# Fitting a minibinder to a DDE-type integrase/transposase/recombinase

A largely helical surface that mixes leucine and isoleucine with lysine and histidine poses a chemical problem: a binder must cover the greasy side chains without stranding the polar ones. Here that surface belongs to a DDE-type integrase/transposase/recombinase from Pseudomonadota, and the binder has 78 residues.

Target: DTHILHTIIIHSTTNLPLGRPYLSCAIDVHTRAIVGYYISMLPPSATTTLALLKNMLLRPSQNLPGGIPSLIVPDNGVEFKNTALSHICNHLKITIQPAQNRNPDNKPHIERFFGTLT

Starting binder: QITITVNLFRRDDERRVRVIPKDDDEEPEEPRIEAERAPITLNIGGVEVTLIPVRGYLIVFLEDGDNPDAFSQRLPPQ

Computed backbone of the complex, before any changes:
């Protein structure tokens, strides 16, 4: 089954106890659920968004919140120009839009989520 | 250049996915792509390949260490 998400916000933090990796989370704006995540020692980039999309698409088959976003709002300052990402978004009707006026504080939510991963 | 050859000849159910070979020496088979709802993950020569059929497209993710790439192709109509 295909799950359709609306707007997701990508939020990345390196304020984690596990040796300061970057944790990037996709958050569904409507439900506030984390619908994808990716952990890397490298700073977020357009390839981070690609990895998040993969994670989001796989999660429903694992009975986890996830699906296909309609709109992705990348974290501020993150490059989102990537040929592979652009082609996939075009095919799946996903719009990538630069940072907007909506910047809810997701840090405590993400930190609680990280605790469930350990 | 990345060439992906994936031959999925699972006929014990109605769900299968097939990728056309790009090898010059390989005889191509007629593609037979059916609706597939479950993702497939393969490891080919150290590259993790994830195939996700969604919205009439097959999304293919390729991961070689920390170098992710992806492409998509339209699934034929049923």

All structures and binding changes here are computed, and none has been confirmed by measurement.

At the start, binder strands 4 and 5 lie across the target's K54, L57, L58 and L92, while strand 6 reaches its T47, L50 and H91. Each step makes several substitutions in the template, meaning the best design so far, and is judged against it.

## Step 1: Y57R, F61G, D69V

This variant is predicted to bind less avidly than the template. In the template, Y57 rests against target H91, F61 covers target L50, K54 and L57, and D69 grazes the surface. Glycine would leave a hollow where the phenyl ring sat, a plausible cost, but the variant has no reliable modelled placement to check.

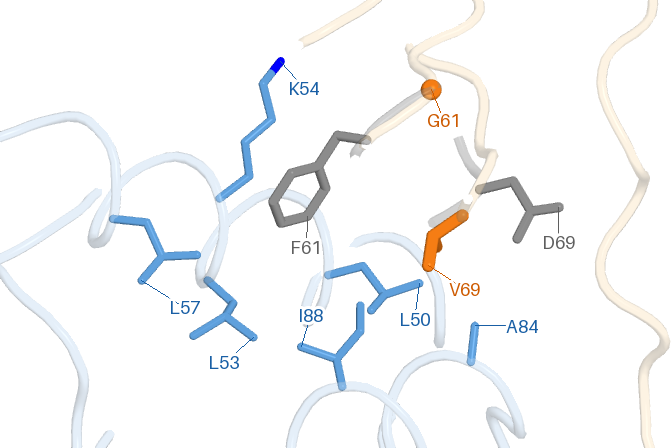
F61G and D69V near target L50, K54, L57 and A84, with old side chains gray, new ones orange and target residues blue. Dashes in these pictures mark polar contacts in a single prediction; the text goes by what most predictions agree on, which may be fewer bonds.

## Step 2: R37K, V54T, Y57T, S72T

The predicted outcome, relative to the template, is a loss. Binder V54 had nestled against target I68 and L92, where threonine would bring a hydroxyl into greasy surroundings. Binder Y57 and S72, both partners of target H91, also change. The new arrangement is uncertain, so blame cannot be assigned.

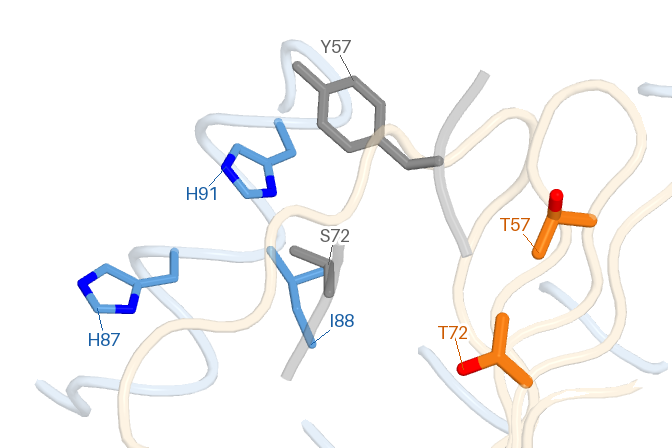
S72T and Y57T, overlaid on the earlier pose, near target H87, I88 and H91.

## Step 3: R37G, I59V, Q73K

In a word, the prediction is worse. Of the replaced binder residues, only I59 makes substantial contact, with target I88 and L92. Valine is one carbon smaller and may fall short of them, though no dependable complex emerges to show it.

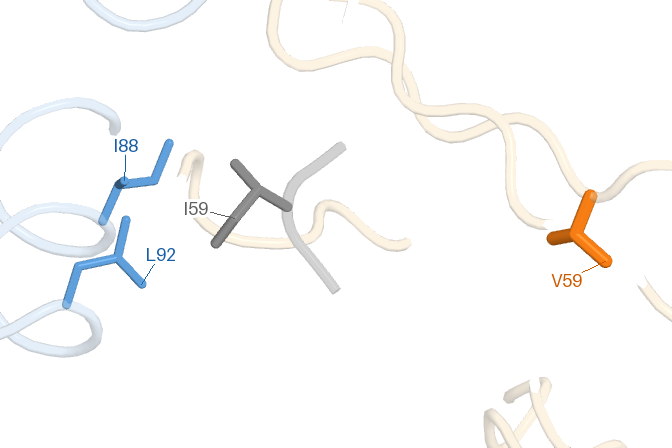
I59V, overlaid on the earlier pose, near target I88 and L92.

## Step 4: P39M, I59V, F61Y, D69K

The binder's predicted hold loosens. Its P39 had lain against target L58 and S61, its position 59 shrinks again, and tyrosine adds a hydroxyl to the ring beside target L50 and L57. Any of these might disturb the fit, and the new contacts are unresolved.

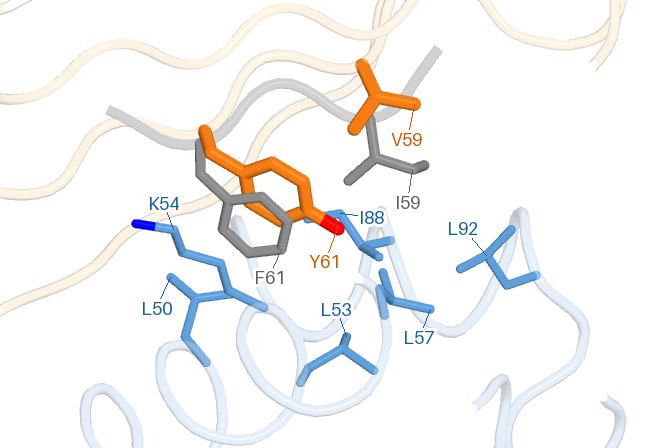
F61Y and I59V, overlaid on the earlier pose, near target L50, K54, L57, I88 and L92.

## Step 5: R37M, E48P, A70V

Weaker binding than the template's is expected. Proline removes binder E48's salt bridge to target K54 and, lacking a backbone NH, may disrupt strand 4. Valine adds bulk where binder A70 met target L50. Both explanations are inferences, as the docking is unreliable.

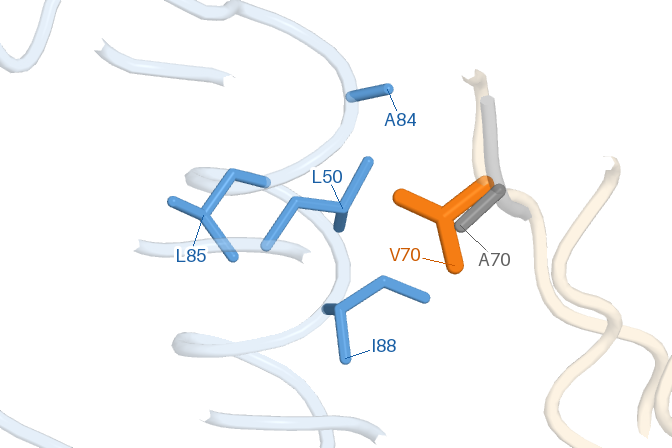
A70V near target L50, A84, L85 and I88.

## Step 6: P39A, Y57F, D69E

Against the template, the computed result is a loss. Alanine offers target L58 and S61 less surface than proline did, while the other substitutions are conservative. With no convincing placement of this variant, the cause remains open.

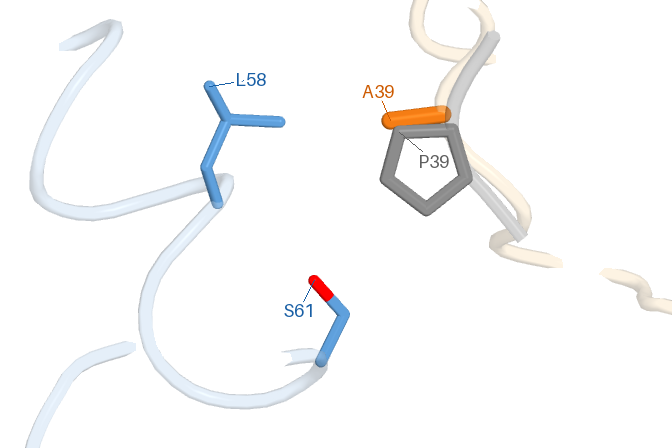
P39A near target L58 and S61.

## Step 7: R37G, A38S, V49I, P68V

The one-word forecast is neutral. Binder V68 takes over proline's contact with target T47, and binder F61 additionally reaches target L53. The other new residues make no lasting contact with the target. The template stays, so these substitutions are not carried forward.

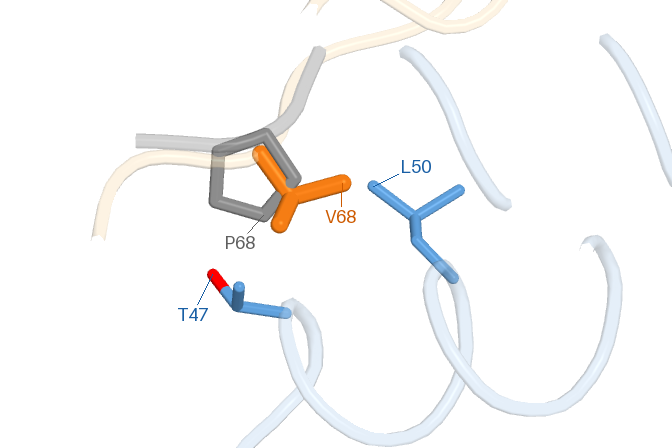
P68V near target T47 and L50.

## Step 8: I40A, T50E, P68I

The modelled grip slackens. Binder T50 had touched target K54 and L58; glutamate might suit the lysine but would put charge beside the leucine. Isoleucine could crowd target T47, and I40A could weaken the binder's own fold. The complex is too uncertain to distinguish these possibilities.

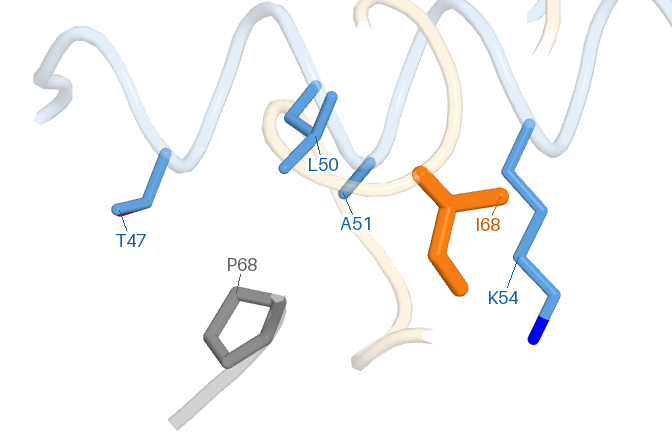
P68I, overlaid on the earlier pose, near target T47, L50, A51 and K54.

## Step 9: I2L, L8I, S72V

This variant is predicted to bind more avidly than the template. Binder position 72 trades a hydrogen bond to target H91 for nonpolar contact with both I88 and H91, and binder F61 also reaches I88. Binder positions 2 and 8 stay off the interface, so valine's greasy surface is the likeliest cause, though it is not tested alone. All three substitutions enter the template.

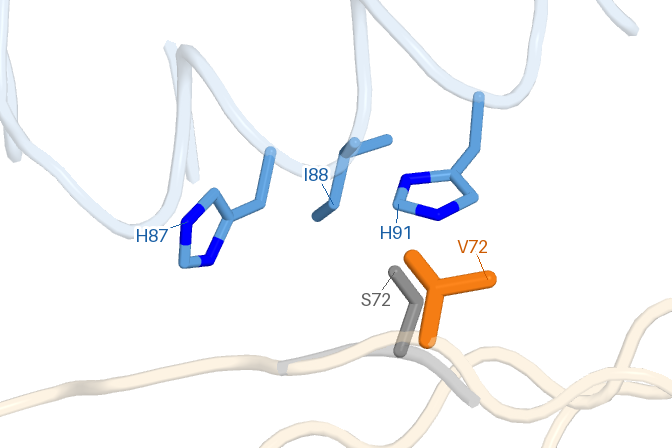
S72V near target H87, I88 and H91.

## Step 10: P39D, E63P, A70T, V72L

The predicted outcome is a large loss. Proline removes binder E63's salt bridge to target K54, aspartate brings charge toward target L58, and binder positions 70 and 72 both grow beside target I88. The model cannot seat this variant with confidence or separate these liabilities.

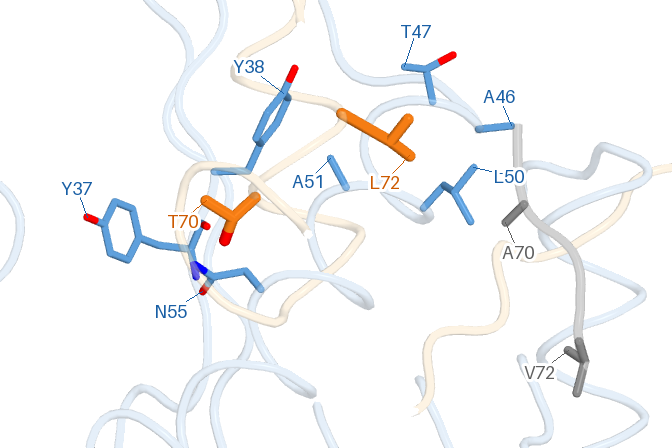
V72L and A70T, overlaid on the earlier pose, with target Y37, Y38, T47, L50 and A51 among the residues drawn.

## Step 11: Q1P, G56D, Y57F, P68V

Summed up in a word, the prediction is better. Binder V68 touches target L50 as well as T47, and F57 keeps the contact with target H91 without a hydroxyl. Binder D66 picks up target L42, while R55 leaves target I68; P1 and D56 make no stable contact.

Y57F and P68V each appeared earlier without a gain, so their value may depend on the surrounding sequence. All four substitutions are carried forward.

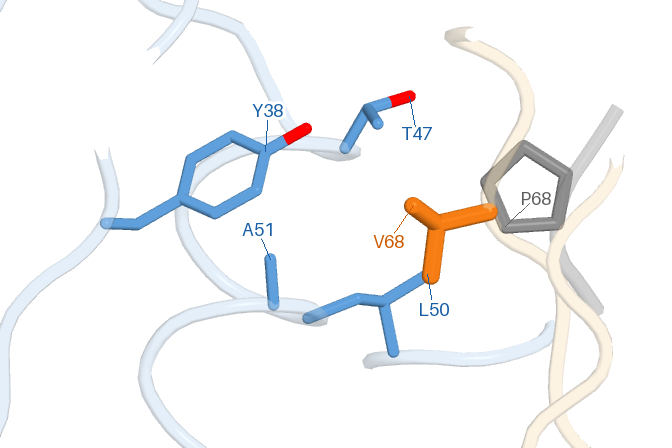
P68V near target Y38, T47, L50 and A51.

## Step 12: E34P, R37G, V72I

The binder's computed hold tightens. Its I72 adds target L92 to I88 and H91, plausibly because the extra carbon extends its reach. Binder P34 stays clear, but G37 skims target L57, L58 and S61, and E36 now meets target T2, suggesting a resettled loop. Binder P39, T50 and V54 lose target S61, L58 and L92, respectively. None of the three substitutions can be credited alone, and all join the template.

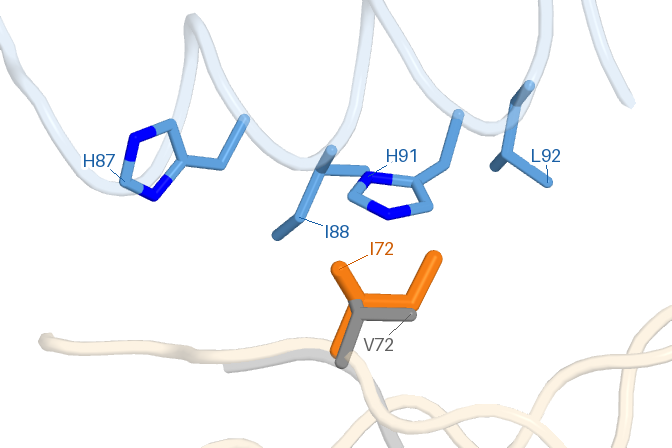
V72I near target H87, I88, H91 and L92.

## Step 13: E48H, F61V, D69S

This variant is predicted to bind far less avidly than the template. Binder H48 loses the salt bridge to target K54, and V61 still touches K54 but no longer reaches target L57. Binder S69 only brushes target L50, and E36 leaves target T2. Losing a charge pair and hydrophobic cover together probably outweighs binder V54's regained contact with target L92.

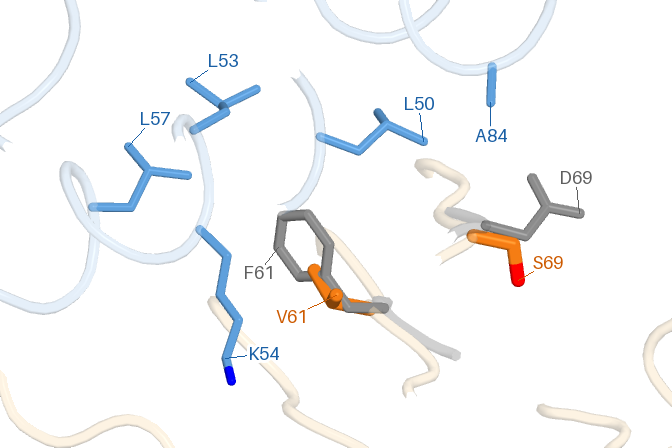
F61V and D69S near target L50, L53, K54, L57 and A84.

## Step 14: E36P, V54S, V68I

With the template as reference, the prediction is a loss. Binder P36 abandons target D1 and T2, including a hydrogen bond to T2. Binder S54 merely grazes target I68 and L92, where valine sat against L57 and I68, and D66 loses target L42. Binder I68 fits more closely against target T47, L50 and A51, and I59 gains L92, but apparently neither compensates.

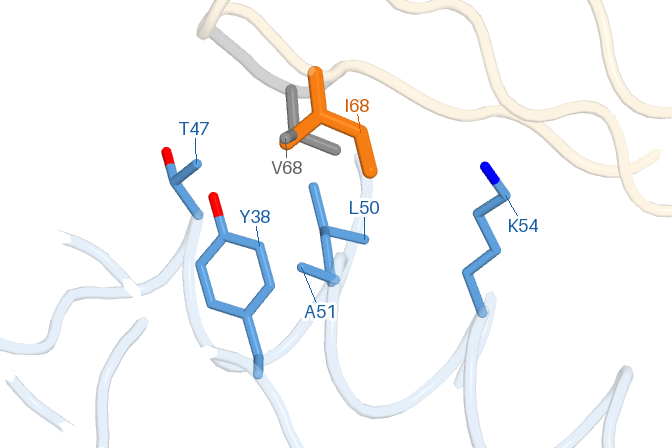
V68I near target Y38, T47, L50, A51 and K54.

## Step 15: E36L, E63F, I72M

The forecast, in brief, is much worse. The binder gives up the carboxylates that engaged target T2 and K54, and flexible methionine replaces the branched isoleucine against target I88, H91 and L92. No trustworthy complex results, but added hydrophobicity alone seems insufficient here.

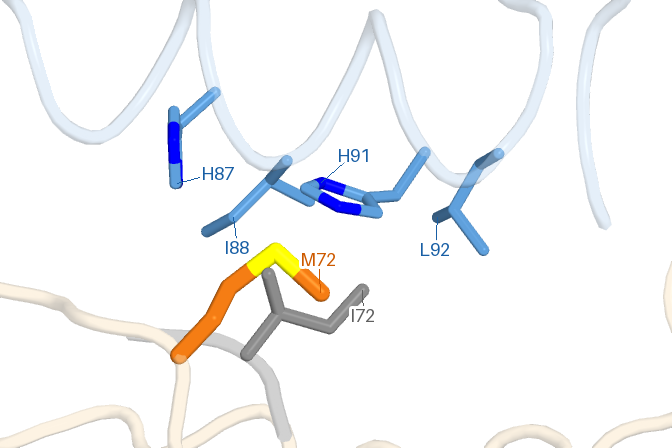
I72M near target H87, I88, H91 and L92.

## Step 16: T50W, F57S, D66Q

The predicted hold is essentially unchanged. Binder W50 spans target K54 and L58, and S57 hydrogen-bonds to target H91, so a ring at 57 appears dispensable. Binder Q66 has only glancing contact with target L42 and T47. Elsewhere, binder I59 and A70 gain target L92 and I88, while V54 and I72 lose target I68 and L92. The exchanges seem to cancel, and the template stays.

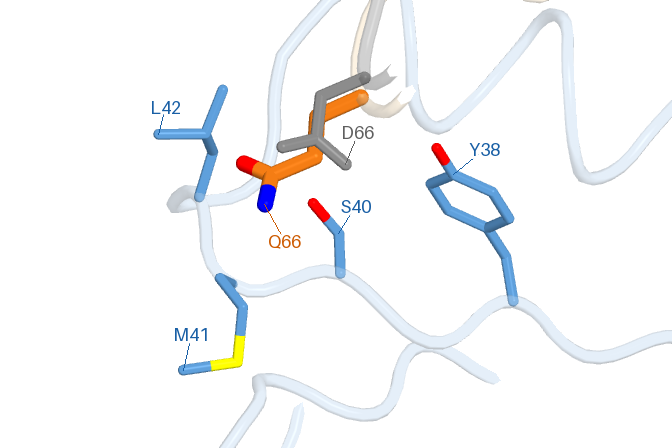
D66Q near target Y38, S40, M41 and L42.

## Step 17: E36D, I52V, V54F

This variant is expected to bind about as well as the template. Binder F54 adds target T2 and L92 to L57 and I68, while V52 keeps target L57 and L58. Binder F57 and I59 also reach L92. However, the shorter D36 disengages, and binder R55 loses its hydrogen bond to the backbone of target L92. Extra packing may just offset the lost polar contacts; nothing is carried forward.

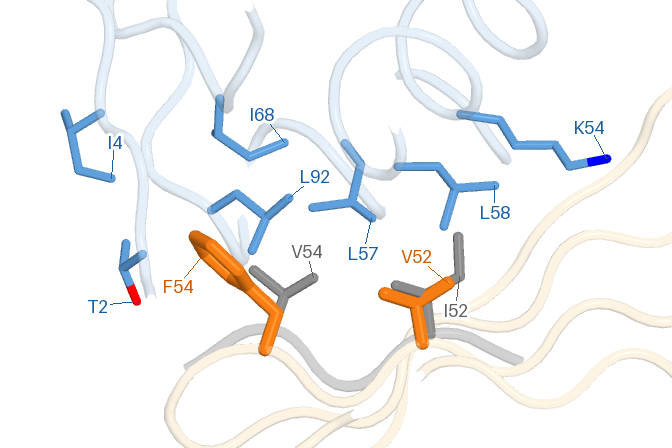
V54F and I52V near target T2, I4, L57, L58, I68 and L92.

## Step 18: E36K, R55Q, E63D

The computed outcome against the template is a heavy loss. Binder K36 leaves target D1 and T2, Q55 exchanges the hydrogen bond to target L92's backbone for contact with target I68, and D66 loses target L42. Binder D63 keeps its negative charge yet scarcely reaches target K54, suggesting that a salt bridge needs the right length as well as the right sign.

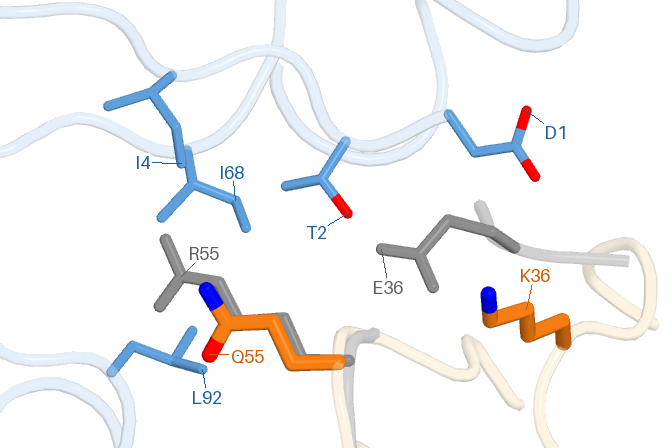
R55Q and E36K near target D1, T2, I4, I68 and L92.

## The final design

The best design is the one from step 12, predicted to bind far better than the start and modelled with a confident interface. It carries Q1P, I2L, L8I, E34P, R37G, G56D, Y57F, P68V and S72I.

Final binder: PLTITVNIFRRDDERRVRVIPKDDDEEPEEPRIPAEGAPITLNIGGVEVTLIPVRDFLIVFLEDGDNVDAFIQRLPPQ

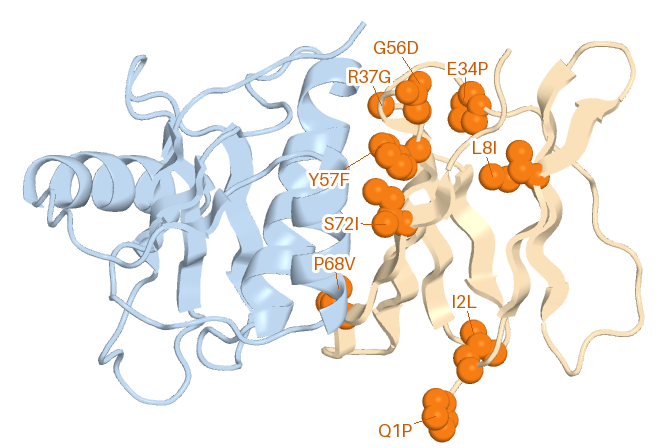
The whole final complex, with the target pale blue, the binder pale orange and side chains that differ from the start as orange spheres.

## What this target wants

Since substitutions always came in groups, these preferences are inferred. The predictions favor glutamates at binder positions 48 and 63, both paired with target K54. They also favor hydrophobic cover for target L57 and L58, supplied by binder F61, V54, I52 and P39. Position 54 accommodates phenylalanine, whereas serine and threonine appear only in losses.

At binder position 72, facing target I88, H91 and L92, the predictions favor a nonpolar side chain that branches close to the backbone: valine and then isoleucine accompany gains, while threonine, leucine and methionine accompany losses. Binder positions 50 and 57 look more forgiving, and valine suits 68. Around the edge, binder E36 engages target T2, R55 the backbone of target L92, and D66 target L42, although both hydrogen bonds are lost without net cost when packing grows.

The predictions argue against removing or shortening the glutamates that face target K54, replacing binder F61, trimming I59, putting proline into the contacting strands at 48 or 63, or assuming that any larger greasy residue will improve the fit.